# Side-chain swaps in a nanobody against an FCP1 homology domain

The target is an FCP1 homology domain-containing protein from Flavobacteriaceae.

Target sequence: MHKTVQNIILGRNKLCLLDLDHTLIYGSYAPTEKTELLFEHSQYLKVYKRPFVEEFIDFLNHFYTHIIVYTTAKKDYANRICNDLGIHALKILTRQDCKQKNNTYYKMFKSEWAKTYNSIHIVDDSPNVWLDTEYYDKQITFVVPKEFRGEADDMELLKLKELIKNIQILSKKVRLHSLLLHGIIP

Starting nanobody, numbered sequentially along the chain: QVQLVESGGGLVQAGDSLRLSCAASGRTLSDYNMAWFRQAPGKEREFVAAIYALLDRTYYADSVRGRFTISKDNAKNTVNLRMNSLKSEDTAIYYCAAQDGRIISGRFRASDFLYWGQGTQVTVSS

Predicted starting complex, target first:
């Protein structure tokens, strides 16, 4: 059996392009009480985790075929966050993988992702930093949390989890229609 | 829960311009992707134009691209549709619709929108 057909039938082959800063964590130089500390990067930089982030990451690790982290952060900072949060990333793309224009770092969508995955979700609080997505707007869904700045009463990741589940229900209906059109099922 | 009310419909001549407005209450439109749909007699409701809450993009149906412009006015909590070069084929009830702004896709099905206005009639006579 061809893997592509099997993935369509089983609902596999979903990609999550996952941001870190202001989506899952908040790095702060201010000596102030915030949500739960994840780690101290230095005596001056503390990293706080968004409420419900462990539940959210567990959901992402099971819901998607692959997770690719794409961040404007430097490599060692990004690797530490992914390890401490337990993100099962296929790949971690960092600042060196971004395009810089006018002191802003942009994330570049890769056409190979559109060829490999039949559903692509970009989980990022800053959707406008993504380049080259316009040609794939039928395959890409942006899932955009509010920017996290350390609020202890933040409920955003629970809302995102429910929104993502609803996209999956619609994708299953579209997948069944595709199977019927291609004669895979009667 | 957001409530949506359209206004600005009416009877116009082919070639005229018209501006529709959709006022929101109960919630701020800054949290929603907003769209205009229309329904002509005997036809299914069809997508016209959309503007996202959190992405600097607008989308238009091919039949209206270049003639219609969607915009938001956050101060008035409204979304507007400026319609130029109107044709008799533009005759329909126009509906304002909203969906959660956290989800941004290029797919505009009526079933993906949770909140709807009651519509405003636009009639274009030749």
């Amino acid at each position: 059996m061809h893997k592509t057909v099997q993935n369509i039938i089983l609902g596999r082959n979903k990609l999550c392009l996952l941001d870190l800063d202001h989506t899952l964590i908040y790095g702060s130089y201010a000596p102030t009480e915030k949500t739960e500390l994840l780690f101290e990067h230095s005596q001056y930089l503390k990293v706080y985790k968004r409420p419900f982030v462990e539940e959210f990451i567990d959901f992402l690790n099971h819901f998607y075929t692959h997770i690719i982290v794409y961040t404007t952060a430097k490599k060692d900072y990004a690797n530490r966050i992914c390890n401490d949060l337990g993100i099962h990333a296929l790949k971690i793309l960092t600042r060196q993988d971004c395009k810089q224009k006018n002191n802003t770092y942009y994330k570049m969508f890769k056409s190979e992702w559109a060829k490999t995955y039949n559903s692509i979700h970009i989980v990022d609080d800053s959707p406008n930093v993504w380049l080259d997505t316009e040609y794939y707007d039928k395959q890409i869904t942006f899932v955009v949390p509010k920017e996290f700045r350390g609020e202890a009463d933040d409920m955003e990741l629970l809302k995102l989890k429910e929104l993502i589940k609803n996209i999956q229900i619609l994708s299953k209906k579209v997948r069944l229609h595709s199977l019927l059109l291609h004669g895979i099922i009667p | 829960q957001v409530q949506l009310v359209e206004s600005g419909g009416g009877l116009v001549q082919a070639g005229d311009s018209l501006r529709l407005s959709c006022a929101a209450s109960g919630r701020t439109l800054s949290d929603y992707n907003m769209a205009w749909f229309r329904q002509a007699p005997g036809k299914e409701r069809e997508f016209v134009a959309a503007i996202y809450a959190l992405l600097d993009r607008t989308y238009y149906a091919d039949s209206v691209r270049g003639r219609f412009t969607i915009s938001k006015d956050n101060a008035k909590n409204t979304v507007n549709l400026r319609m130029n070069s109107l044709k008799s084929e533009d005759t329909a009830i126009y509906y304002c619709a909203a969906q959660d702004g956290r989800i941004i896709s290029g797919r505009f099905r009526a079933s993906d929108f949770l909140y709807w206005g009651q519509g405003t009639q636009v009639t274009v006579s030749s």

All structures and binding effects here are computed predictions, not measurements.

## L55P

With L55P in CDR2, the binder is predicted to perform like the starting design. Leucine rests against the target's P127 and N128, whereas proline makes no lasting contact. Neighboring hydrogen bonds to the target's N128 and T133 also disappear, suggesting that these CDR2 contacts contribute little. The start remains the working design.

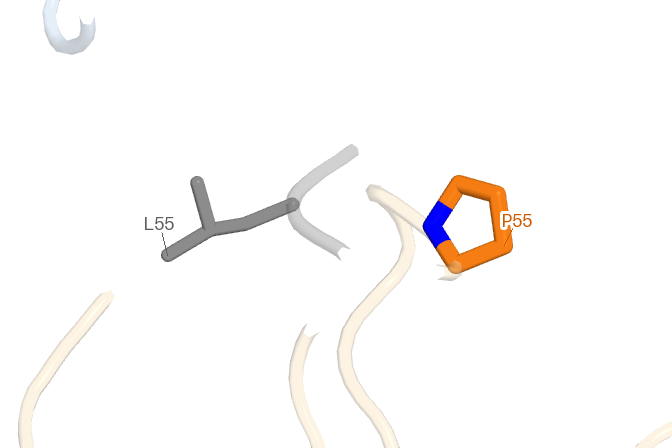
L55P, with the old side chain in gray and the new in orange; target residues, blue in these close-ups, are too distant to appear. The close-ups each come from a single predicted structure, whose polar contacts are dashed; the text counts only contacts that most of the models share.

## R102P

Following R102P in CDR3, the target is expected to be bound far worse. Arginine forms a salt bridge with the target's E156, lies against V144 and L163, and pairs its backbone with that of V144. Proline has neither the charge nor a backbone NH, which may explain why no reliable pose emerges. R102 stays.

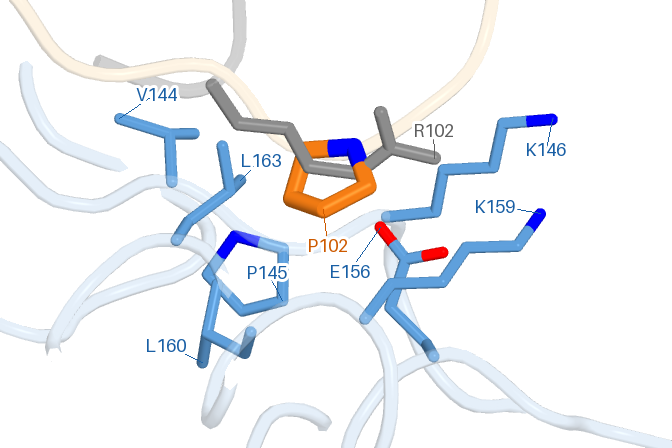
R102P beside the target's V144, E156 and L163.

## R102M + G106L

R102M + G106L yields a binder predicted to grip far less firmly, and its placement is uncertain. Methionine is long but cannot form the salt bridge, while leucine replaces a CDR3 glycine whose backbone bonds to the target's D137. Either swap could be responsible, and neither is kept.

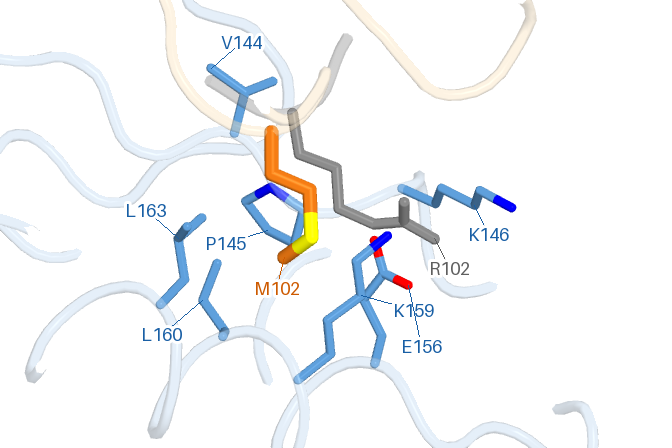
R102M near the target's V144, E156 and K159.

## L55E + R102V

If L55E + R102V were made, binding would be expected to suffer severely. No dependable pose is found. Since position 55 tolerates proline, the likelier cause is valine, which is short, uncharged and unable to bridge to the target's E156. The working design is unchanged.

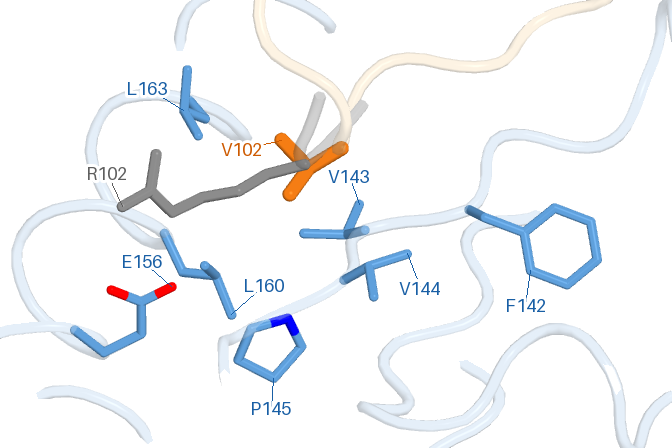
R102V, laid onto the earlier pose, near the target's V144, E156 and L163.

## L54Y + L55R

L54Y + L55R is predicted to improve binding. Position 54 leaves the target's V144, and its new tyrosine lies against P127 and hydrogen-bonds to N128. R55 only grazes that asparagine, and the binder's D56 and R57 lose their contacts. In CDR3, I103 gains packing on the target's T141, and I104 on P127. A ring stacked on proline is a plausible benefit, though neither swap is tested alone. This becomes the working design.

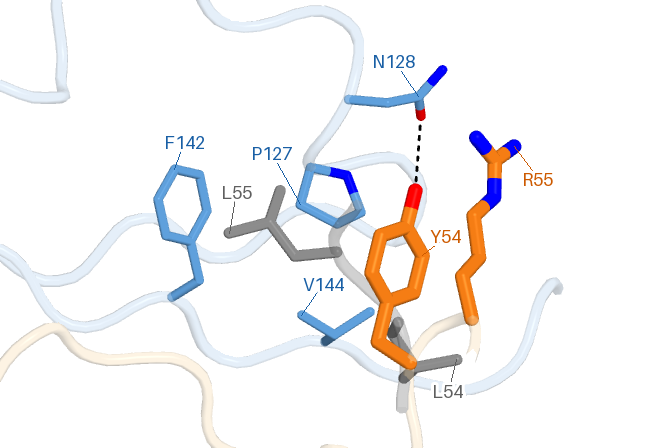
L54Y + L55R beside the target's P127, N128 and V144.

## S111N

The binder is altered by S111N in CDR3, and its predicted grip stays about the same. Serine has no steady partner, and asparagine merely brushes the target's L170, offering little to a hydrophobic side chain. Serine is retained.

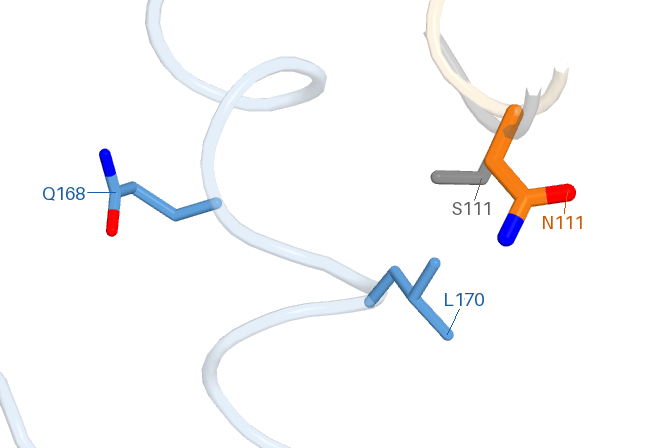
S111N near the target's Q168 and L170.

## Y52I

With Y52I in CDR2, the binder is predicted to outperform the working design. Neither residue touches the target consistently, and the binder's R107 loses a hydrogen bond to the target's T141, so the contacts do not explain the gain. The swap is carried forward.

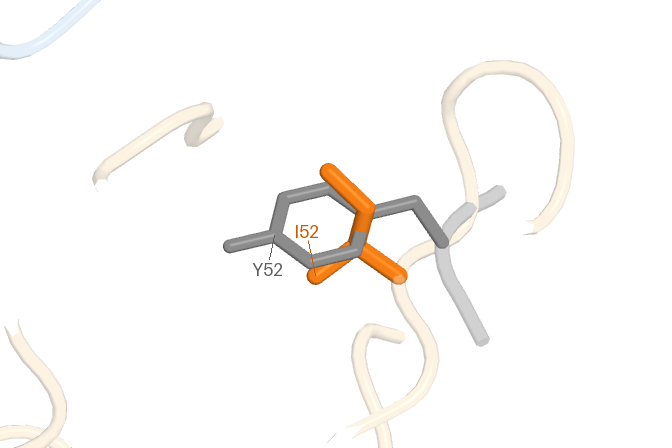
Y52I, with no target residue close enough to be drawn.

## I104E + R107K

Following I104E + R107K in CDR3, the target is expected to be bound far worse, with no trustworthy pose. I104 covers the target's P127, F142 and V144 and pairs its backbone with F142. Burying a carboxylate on that nonpolar patch would be costly. Lysine may also fail to reproduce R107's bond to the target's K138 backbone. Both swaps are dropped.

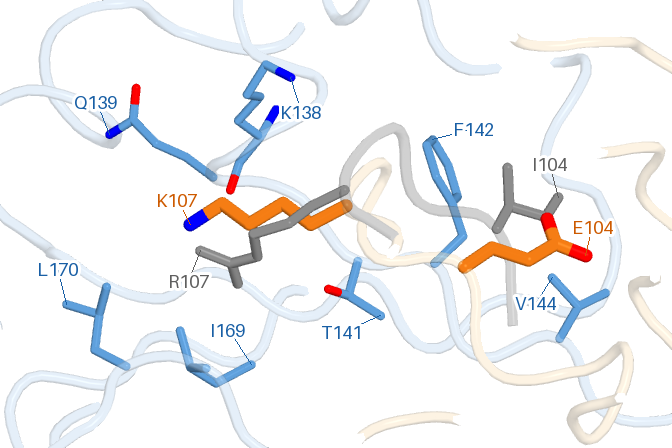
I104E + R107K, laid onto the earlier pose, near the target's K138, F142 and V144.

## S105V + D112L

S105V + D112L in CDR3 yields a binder predicted to grip far less firmly. Two polar residues that hardly touch the target give way to valine against its T141 and leucine against its L170. However, the binder's I103 loses contact with T141, and G106 loses its backbone bond to the target's D137. The added packing may disturb the loop's fit, and the pair is discarded.

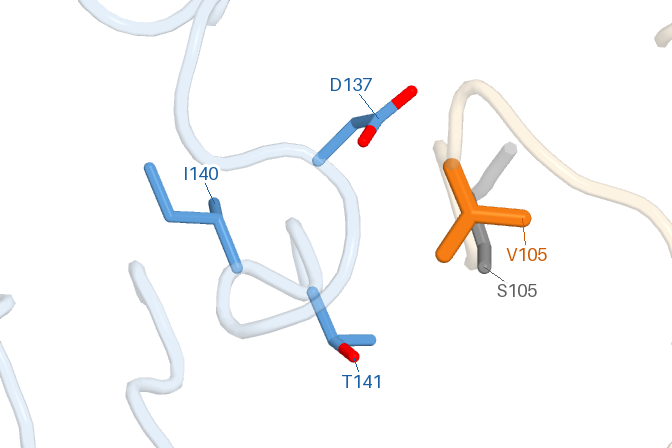
S105V beside the target's D137, I140 and T141.

## I103V + G106N

If I103V + G106N were made, predicted binding would be compromised. Isoleucine reaches the target's T141, L163 and I167, but the shorter valine reaches only L163. N106 hydrogen-bonds to the target's D137 in place of glycine's backbone pairing, and the binder's R107 gains several bonds nearby. These polar gains may not repay the lost hydrophobic packing. Neither swap is adopted.

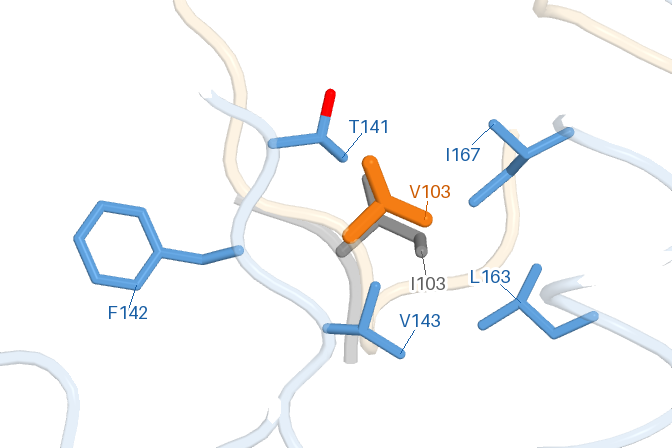
I103V among the target's T141, L163 and I167.

## F113Y

F113Y in CDR3 is expected to make little difference to binding. Neither ring holds a contact with the target, so the added hydroxyl has no evident partner there. The working design keeps phenylalanine.

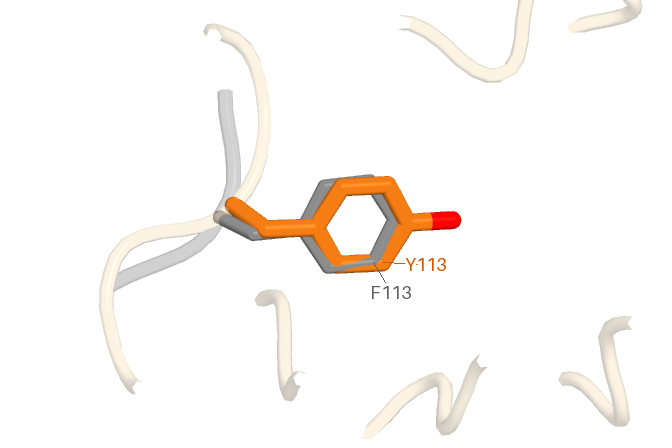
F113Y, with no target residue in range.

## R102Q + R109Y

The binder is altered by R102Q + R109Y, and its predicted grip loosens greatly. Glutamine keeps the backbone pairing with the target's V144 and hydrogen-bonds to E156 and K159, but gives up arginine's salt bridge and packing. Y109, also in CDR3, still touches the target's Q168 but no longer bonds to its backbone. A new salt bridge from the binder's D100 to the target's K159 apparently cannot compensate. Both arginines stay.

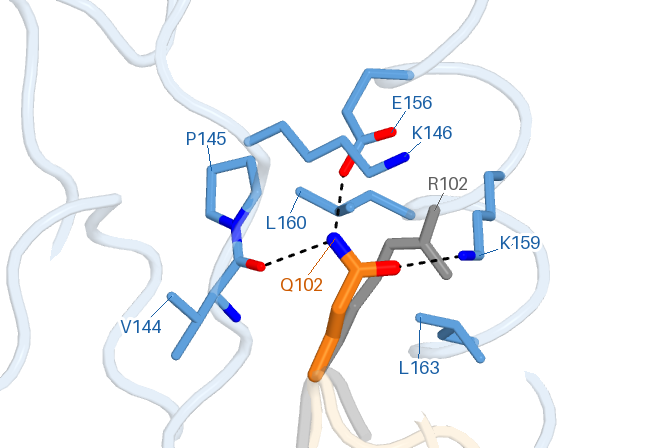
R102Q beside the target's V144, E156 and K159.

## R102S + S105T

With R102S + S105T, the binder is predicted to fall far short of the working design. S102 bonds to the target's V144 backbone and K159 but loses E156 and L163. T105 presses on the target's T141, and the D100 bridge appears again. Removing arginine's positive charge from beside the target's K146 and K159 seems not to offset its lost contacts. The pair is set aside.

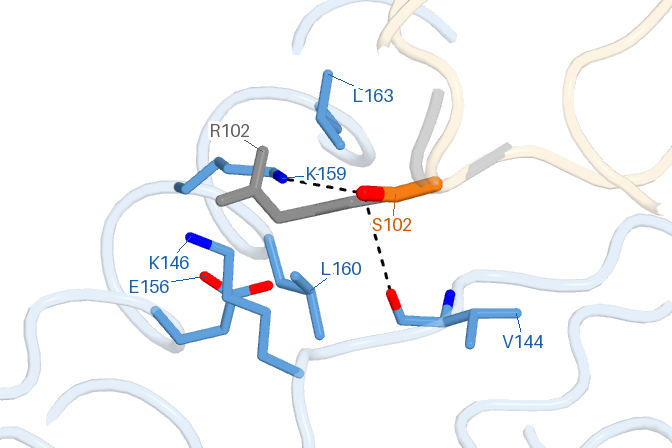
R102S near the target's V144, E156 and K159.

## L29I + R102S

Following L29I + R102S, the target is expected to be bound worse. Position 29, in CDR1, stays off the interface. S102 again forfeits the salt bridge, and the binder's I103 slips from the target's T141 and I167. The drop is smaller than with R102S + S105T, hinting that threonine adds a penalty, although L29I could instead soften the loss. Neither swap is kept.

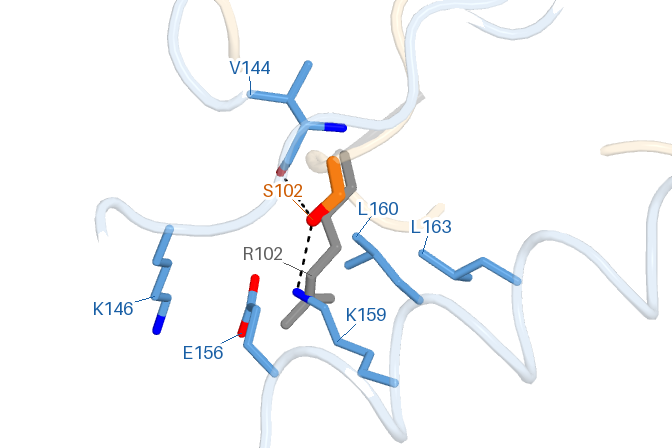
R102S with the target's K146, E156 and L163 nearby.

## D100S + I104Y

D100S + I104Y yields a binder predicted to grip far less firmly, and the model cannot settle on a pose. Serine shortens a CDR3 residue that leans on the target's L163. Tyrosine may be too bulky for isoleucine's seat on the target's P127, F142 and V144, but the two effects cannot be separated. The working design stands.

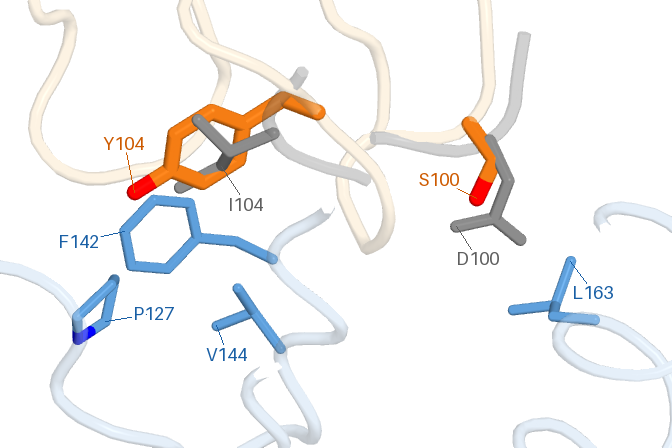
D100S + I104Y near the target's P127, F142, V144 and L163.

## G106L + D112E

If G106L + D112E were made, binding would be expected to improve. The pose shifts: L106 only skims the target's D137, losing glycine's backbone bond, and E112 gives up aspartate's faint contact with the target's Q168. Meanwhile, the binder's R107 bonds to the backbone of the target's D137 and I140, and R102 adds packing on E156. The gain may come from this reseating. Leucine's acceptance here also points to methionine as the problem in R102M + G106L. Both swaps join the working design.

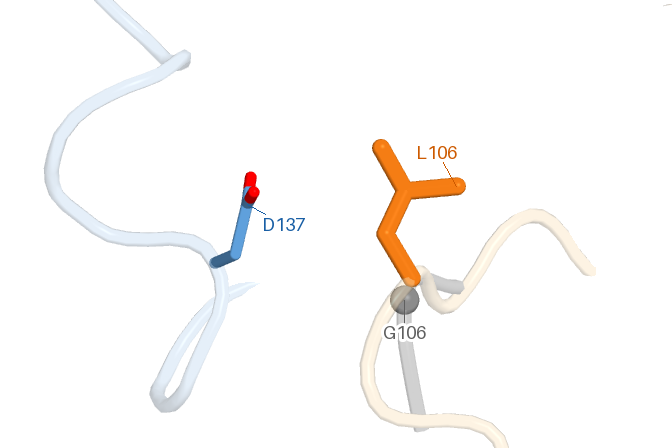
G106L beside the target's D137.

## Y54R + R102A

Y54R + R102A is predicted to impair binding severely. Alanine retains only the backbone pairing with the target's V144. In a shifted pose, R54 takes over the salt bridge to the target's E156, close to the positive K146 and K159, while positions 54 and 104 both leave the target's P127. Supplying the charge from another loop thus seems insufficient. Y54 and R102 remain.

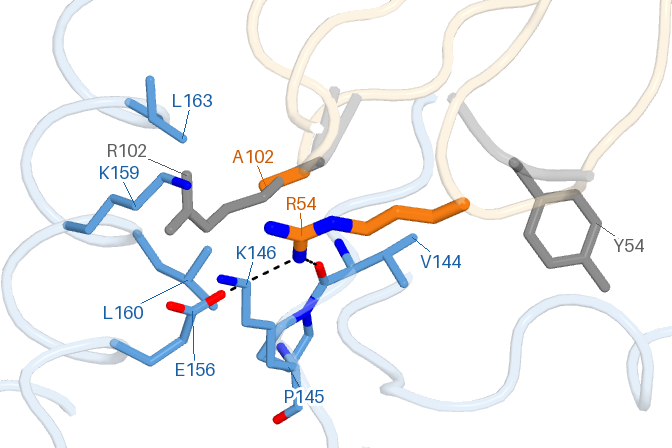
Y54R + R102A around the target's V144, E156 and K159.

## S111E + F113Y

The binder is altered by S111E + F113Y, and its predicted grip tightens. Glutamate rests on the target's V174, as serine does in the working design, and Y113 stays clear of the target. R102 loses some packing on the target's E156, so the contacts leave the gain unexplained. F113Y alone is neutral in an earlier design, which suggests, without proving, a role for glutamate. Both are kept.

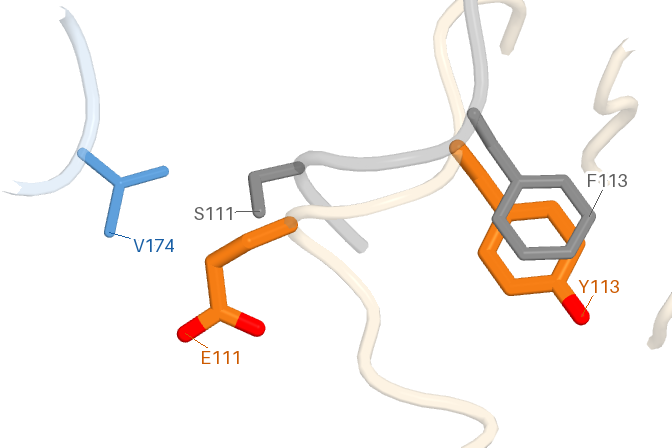
S111E + F113Y, with the target's V174.

## The resulting nanobody

The best design carries Y52I + L54Y + L55R + G106L + S111E + D112E + F113Y. It is predicted to bind far better than the start, with a confidently modelled interface.

Final sequence: QVQLVESGGGLVQAGDSLRLSCAASGRTLSDYNMAWFRQAPGKEREFVAAIIAYRDRTYYADSVRGRFTISKDNAKNTVNLRMNSLKSEDTAIYYCAAQDGRIISLRFRAEEYLYWGQGTQVTVSS

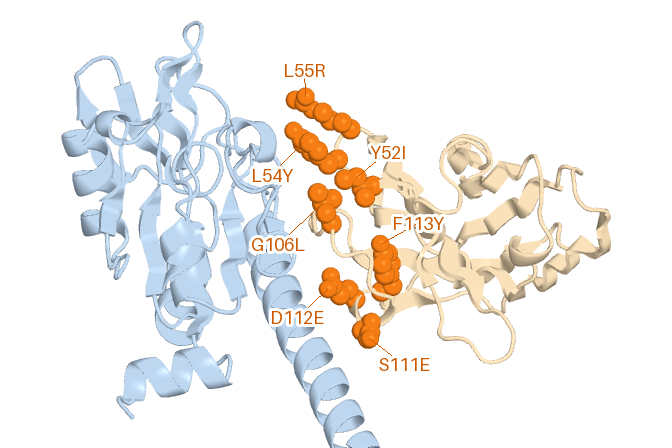
The final complex, with the target pale blue, the binder pale orange and the changed side chains as orange spheres.

## What this target wants from a binder

The predictions favor a CDR3 that runs along the target's T141 to V144 segment, with binder positions 102 and 104 pairing backbone to backbone with V144 and F142. Position 102 wants arginine, which combines a salt bridge to the target's E156 with packing on V144, K159 and L163. Every design that replaces it is predicted to bind worse.

Isoleucine is favored at 103, against the target's helical L163 and I167, and at 104, on its P127, F142 and V144 patch. Around this core, the best design places Y54 on the target's P127, D100 on L163, L106 on D137 and E111 on V174, while R107 bonds to T141 and the nearby backbone.

The predictions argue against shortening 103, putting charge or a large ring at 104, or branching the serine at 105, although these lessons come from paired swaps. Binder positions 55, 111 and 113 appear more forgiving. Extra contacts at the edges do not appear to make up for a weakened CDR3 core.